The target, a bacterial plasmid stabilization system protein, poses a problem of mixed chemistry. Its site sets a helix bearing both acidic and basic side chains beside a strand with hydrophobic residues and exposed backbone groups. A binder, here a nanobody, has to cover the nonpolar surface while giving partners to the polar groups it buries. All structures below are computer models, and the effects on binding are predicted from them rather than measured.

Target sequence: MAKPQGYQIILEKRAKKEAENIPPPQRHRIDKAISSLSVNPRPVSCKKITQKEGYRIRAGNYRILYTIDDKAKIIVIYRIKVKGKDTYK

Starting nanobody: ELQLVESGGGLVQAGGSLTVSCAASGDVDSLRMMGWSRQAPGKERELVAEISVYGYIEYADTVKGRFTISRDNAKNTLYLQMNSLKPEDTAMYYCAALTISRVIYQTHWGQGTQVTVSG

Structure prediction before any mutation:
Amino acid sequence: MAKPQGYQIILEKRAKKEAENIPPPQRHRIDKAISSLSVNPRPVSCKKITQKEGYRIRAGNYRILYTIDDKAKIIVIYRIKVKGKDTYK
Amino acid sequence: ELQLVESGGGLVQAGGSLTVSCAASGDVDSLRMMGWSRQAPGKERELVAEISVYGYIEYADTVKGRFTISRDNAKNTLYLQMNSLKPEDTAMYYCAALTISRVIYQTHWGQGTQVTVSG
Repeated sequence: MAKPQGYQIILEKRAKKEAENIPPPQRHRIDKAISSLSVNPRPVSCKKITQKEGYRIRAGNYRILYTIDDKAKIIVIYRIKVKGKDTYK
Repeated sequence: ELQLVESGGGLVQAGGSLTVSCAASGDVDSLRMMGWSRQAPGKERELVAEISVYGYIEYADTVKGRFTISRDNAKNTLYLQMNSLKPEDTAMYYCAALTISRVIYQTHWGQGTQVTVSG
């Protein structure tokens, strides 16, 4: 049986660093939320970002900000940040 | 590249037990989580159970209390112990793994192992 196809997911430099600083178990929630985008890039919980082409989803207290290239089947995660305390940290 | 090979599927009577295995090889250092999904004929593939590299486990509601996921880190082998099997558990069971290598998250799938529950 052939492997299912999904979107490739790439972390931009800032998002990679943000992910590395997230302690378990929150990092587990982040990994799970990111992986689900490969199969469903626009889950019902996602919200489109008004000032930029891109989307956000929640994973616990975090927001994951990403863009979708449907033609290339690529998702780029550009931020992983704490919900509600957006100014720093 | 990560490779996944399932084994242990078969025919079992309702109420019986079966364990399926998944051997992981290759780029195992990039693993973030592993899990089992299943697909019955005419249905969408659904998550059954998953386990992170830190040992966090989640189950689908339909299998809670009956199925146990575990991982032998030394052998890089994932297991699914299935008890109290029902005909509706009949499906192709797929091993899946999530890796991150540098900046790329990637989901890897095995070829699947068939579980058939009669009765």

Residues are numbered sequentially along each chain, not by an antibody scheme. Each step makes one edit to the reference, meaning the best design so far, and is compared with it.

## Step 1: Tyr105 to Trp

Tyr105, in the binder's CDR3, lies against target Ile9, Leu11, Asp31 and Ile34. It hydrogen-bonds to Asp31, and its backbone pairs with that of Ile9. Changing it to Trp brings a large predicted loss, so the starting design remains the reference. The variant cannot be placed reliably on the target. Possibly the indole is too bulky and cannot reproduce the bond to Asp31.

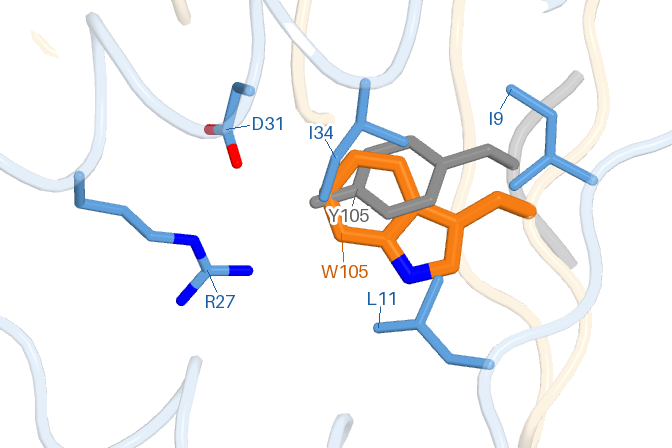
Tyr105 to Trp, with the old side chain in gray, the new one in orange, and target Ile9, Leu11, Arg27, Asp31 and Ile34 in blue. Here and below, any dashes link polar atoms that lie close in one sampled model; the text goes by what most predictions agree on, which may be fewer bonds.

## Step 2: Glu50 to Lys

Glu50 in CDR2 forms a salt bridge with target Lys32, and this edit reverses its charge. The Lys variant is a poorer predicted binder and is set aside. Its model gives no dependable contacts, but repulsion between the two lysines is a likely cause.

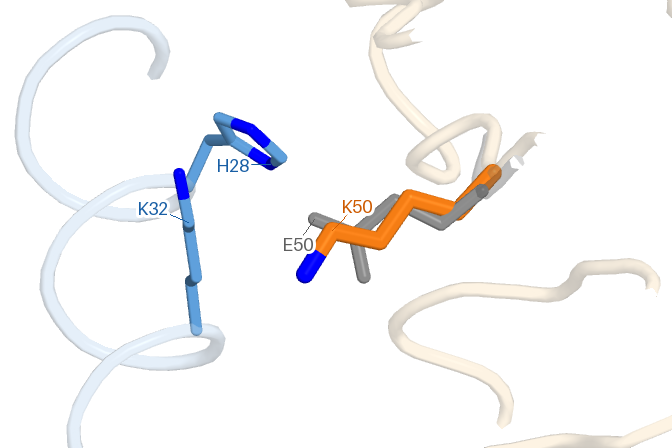
Glu50 to Lys, near target His28 and Lys32.

## Step 3: Val103 to Gly

Val103 in CDR3 rests on target Ile10 and Leu11 and shares a backbone hydrogen bond with Leu11. Removing its side chain yields a predicted gain, and Gly103 enters the reference. Only the backbone bond remains, so the contacts do not explain the improvement. Glycine's flexibility may let the loop meet the strand with less strain.

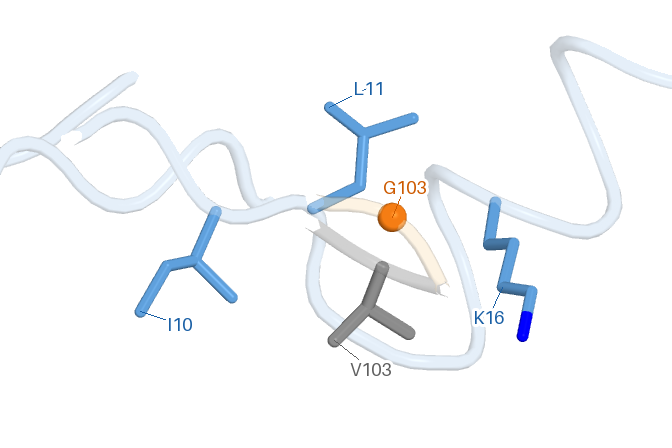
Val103 to Gly, with target Ile10, Leu11 and Lys16.

## Step 4: Leu98 to Phe

Leu98 in CDR3 touches Asp31 and Ser35 on the target helix. With Phe in its place, the modelled interaction gets stronger, and the edit is carried forward. The ring lies against target Ile34 and Ser35, plausibly a better match for a nonpolar group than the charged Asp31. Other contacts shift too: for example, binder Tyr54 now reaches target Arg27, while binder Tyr105 stops packing against Asp31 but keeps its hydrogen bond.

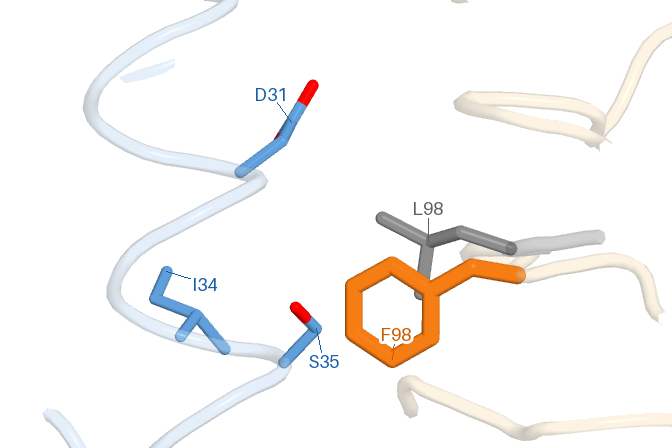
Leu98 to Phe, beside target Asp31, Ile34 and Ser35.

## Step 5: Glu50 to Gln

Gln keeps the shape of binder Glu50 but removes the charge that pairs with target Lys32. The result is a predicted loss, and Glu stays. Gln50 makes only glancing contact with the lysine, which suggests that charge matters here beyond shape.

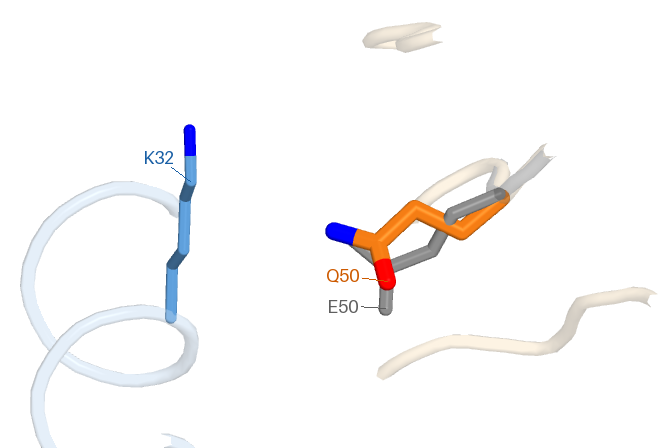
Glu50 to Gln, with target Lys32.

## Step 6: Phe98 to Asn

Binder Phe98, which covers target Ile34 and Ser35, becomes a small polar Asn. This variant is a poorer predicted binder, so the reference keeps Phe. Asn98 touches target Met1 instead of the helix, and binder Ile100 and Ser52 lose their contacts with target Leu11 and His28, respectively. The helix patch appears to prefer a broad nonpolar partner.

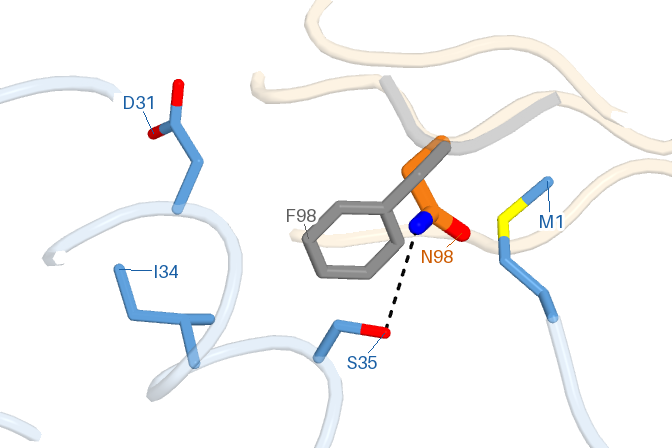
Phe98 to Asn, with target Met1, Asp31, Ile34 and Ser35.

## Step 7: Tyr54 to Val

Tyr54 in CDR2 spans target Pro24 and Arg27. When it is shortened to Val, the modelled interaction gets weaker, and the edit is dropped. Val54 still meets Pro24 but not Arg27, and binder Met33 parts from target Asp31. The ring's longer reach is probably what helps.

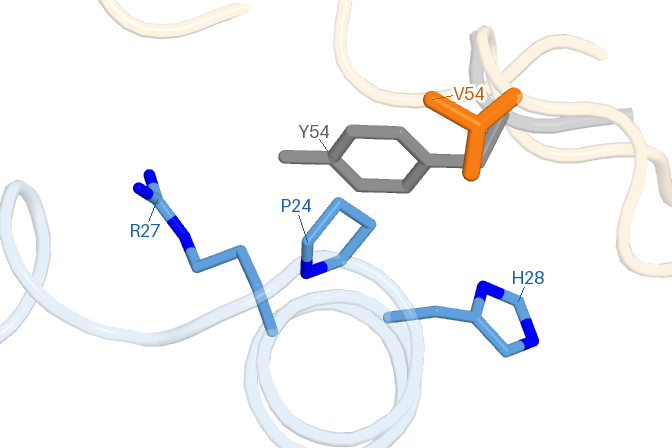
Tyr54 to Val, near target Pro24, Arg27 and His28.

## Step 8: Tyr105 to Arg

Binder Tyr105 sits among target Ile9, Leu11 and Ile34 while hydrogen-bonding to Asp31. Replacing it with Arg causes a large predicted loss, and Tyr is retained. No trustworthy arrangement of the complex emerges. Although Arg could in principle pair with Asp31, its charge would likely be costly to bury among these hydrophobic residues.

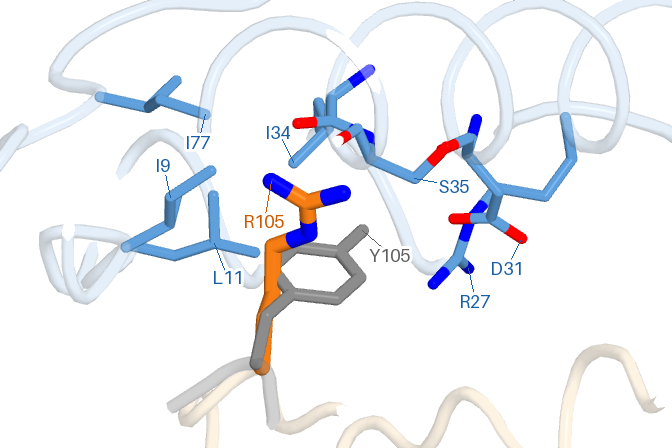
Tyr105 to Arg, laid onto the earlier design's pose, with target residues including Ile9, Leu11, Asp31 and Ile34.

## Step 9: Ser52 to Thr

Ser52 in CDR2 lies against target His28, and Thr adds a methyl group to it. The variant is a much poorer predicted binder and is discarded. Thr52 still touches His28, and only a contact between binder Gln39 and target Met1 disappears, which hardly explains so large an effect. The branched side chain may crowd a tight space or disturb the loop.

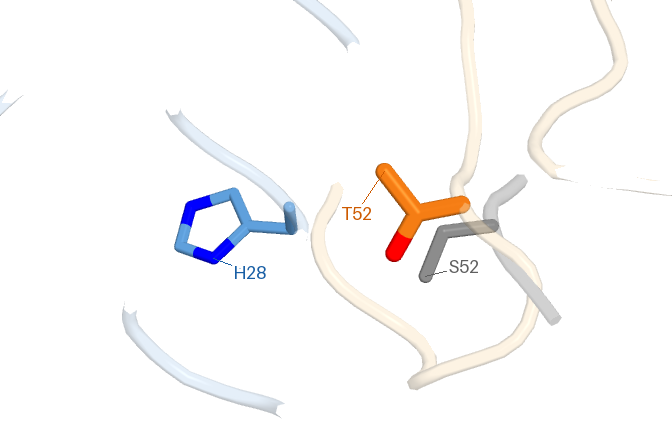
Ser52 to Thr, beside target His28.

## Step 10: Ile104 to Thr

Ile104 in CDR3 contacts target Gln8. Swapping it for the more polar Thr leaves predicted binding about the same, and the reference stands. Thr104 also contacts Gln8, so a strongly hydrophobic side chain seems unnecessary here.

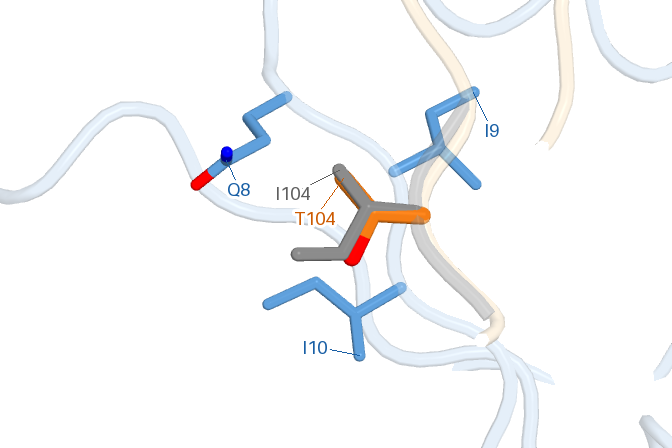
Ile104 to Thr, with target Gln8, Ile9 and Ile10.

## Step 11: Thr107 to Trp

Thr107 in CDR3 has no consistent contact with the target. Enlarging it to Trp produces a predicted gain, and this variant becomes the reference. Trp107 lies against target Ser35 and hydrogen-bonds to its backbone. The indole, with its wide face and NH donor, probably bridges a gap that Thr is too short to cross.

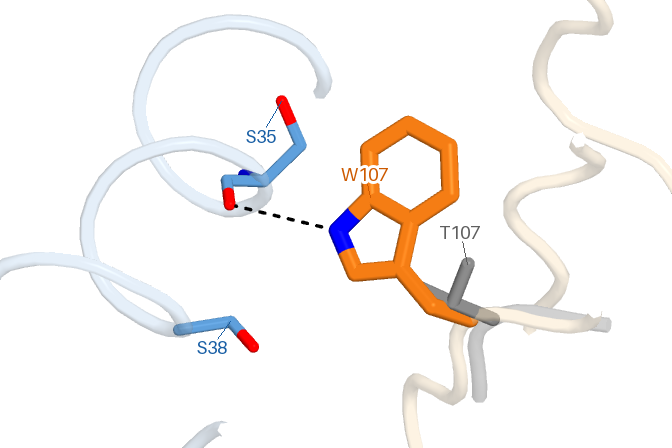
Thr107 to Trp, near target Ser35 and Ser38.

## Step 12: Met33 to Ile

Met33 in CDR1 leans on target Asp31 and Lys32. With Ile there, the modelled interaction is essentially unchanged, and Met stays. Ile33 touches the same residues and seems to offer comparable nonpolar surface, although binder Glu50 and Ile104 lose some packing.

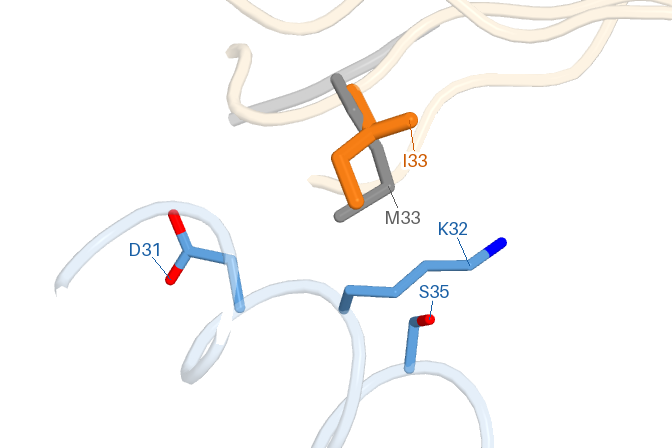
Met33 to Ile, with target Asp31, Lys32 and Ser35.

## Step 13: Ile100 to Leu

Ile100 in CDR3, which meets target Leu11, is exchanged for its isomer Leu. There is no clear predicted gain or loss, so the edit is not kept. Leu100 preserves the contact, though binder Ile104 slips off target Gln8. Either branching pattern apparently serves.

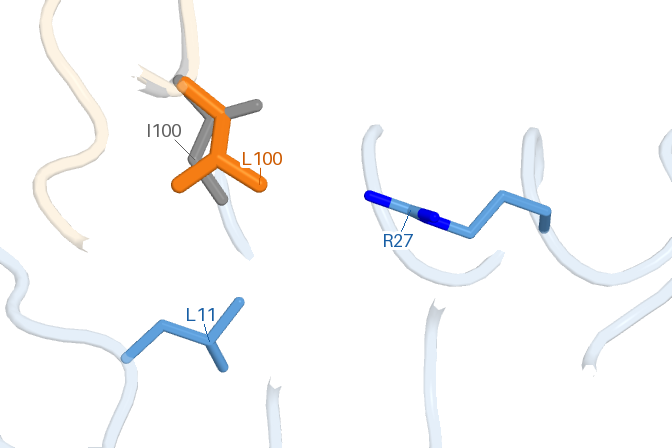
Ile100 to Leu, near target Leu11 and Arg27.

## Step 14: Leu31 to Ile

Binder Leu31, in CDR1, makes no lasting contact with the target. The Ile variant is about as good a predicted binder, and the reference is unchanged. Ile31 also stays clear of the target, which is presumably why the swap matters little.

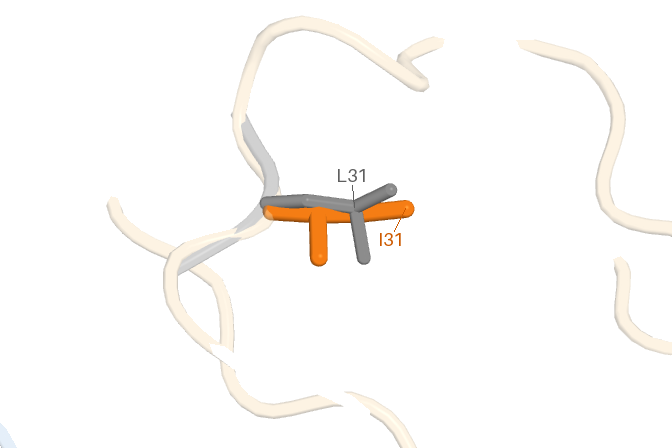
Leu31 to Ile, with no target residue close enough to be drawn.

## Step 15: Glu50 to Tyr

Binder Glu50, salt-bridged to target Lys32, is replaced by an aromatic Tyr. The modelled interaction gets weaker, and Glu is kept. Tyr50 touches target His28 and Lys32 and hydrogen-bonds to the lysine, while binder Glu58 and Trp109 gain packing. These additions apparently cannot repay the lost charge pair, in line with the Lys and Gln variants.

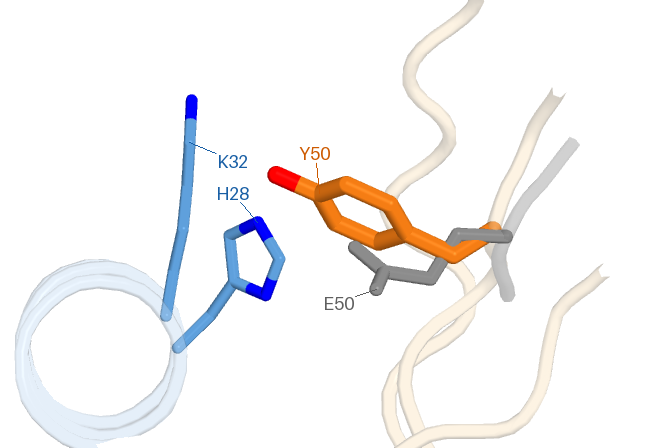
Glu50 to Tyr, beside target His28 and Lys32.

## Step 16: Arg32 to Trp

Binder Arg32, in CDR1, forms a salt bridge with target Asp31 while sitting near the like charge of target Arg27. A large predicted loss follows its change to Trp, so Arg remains. Trp32 touches Asp31 without the salt bridge, and binder Ser52 and Ile100 lose their target contacts. The charge pair likely outweighs any repulsion from Arg27, and the indole's bulk may add to the cost.

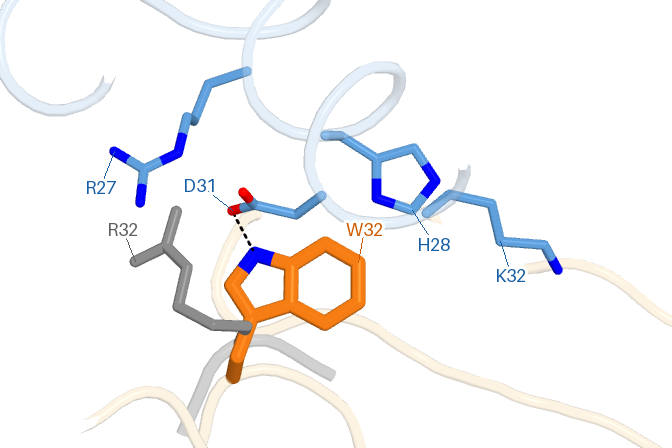
Binder Arg32 to Trp, with target Arg27, His28, Asp31 and Lys32.

## The resulting design

The best design of the series combines Val103 to Gly, Leu98 to Phe and Thr107 to Trp. It is a far better predicted binder than the start, and its interface is modelled with confidence.

Final nanobody: ELQLVESGGGLVQAGGSLTVSCAASGDVDSLRMMGWSRQAPGKERELVAEISVYGYIEYADTVKGRFTISRDNAKNTLYLQMNSLKPEDTAMYYCAAFTISRGIYQWHWGQGTQVTVSG

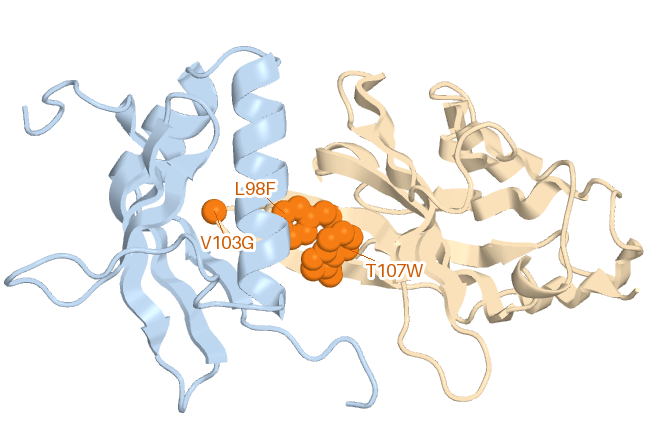
The whole final complex, with the target in pale blue, the binder in pale orange and the side chains that differ from the start as orange spheres.

The predictions favor a binder that answers the helix's charges, with Arg32 facing target Asp31 and Glu50, alongside Glu58, facing target Lys32. They also favor well-placed aromatic rings on the binder: Tyr105 between the target's strand and helix, Phe98 and Trp107 around target Ser35, and Tyr54 across target Pro24 and Arg27. Small residues are preferred at binder position 52, where Ser adjoins target His28, and at 103, where Gly keeps the backbone bond to target Leu11. Binder positions 31, 33, 100 and 104 tolerate the modest swaps tried.

For predicted binding, the edits most to be avoided are Trp or Arg at binder position 105, Trp at 32 and Thr at 52, followed by removing the negative charge at 50 or trading the rings at 54 and 98 for small side chains.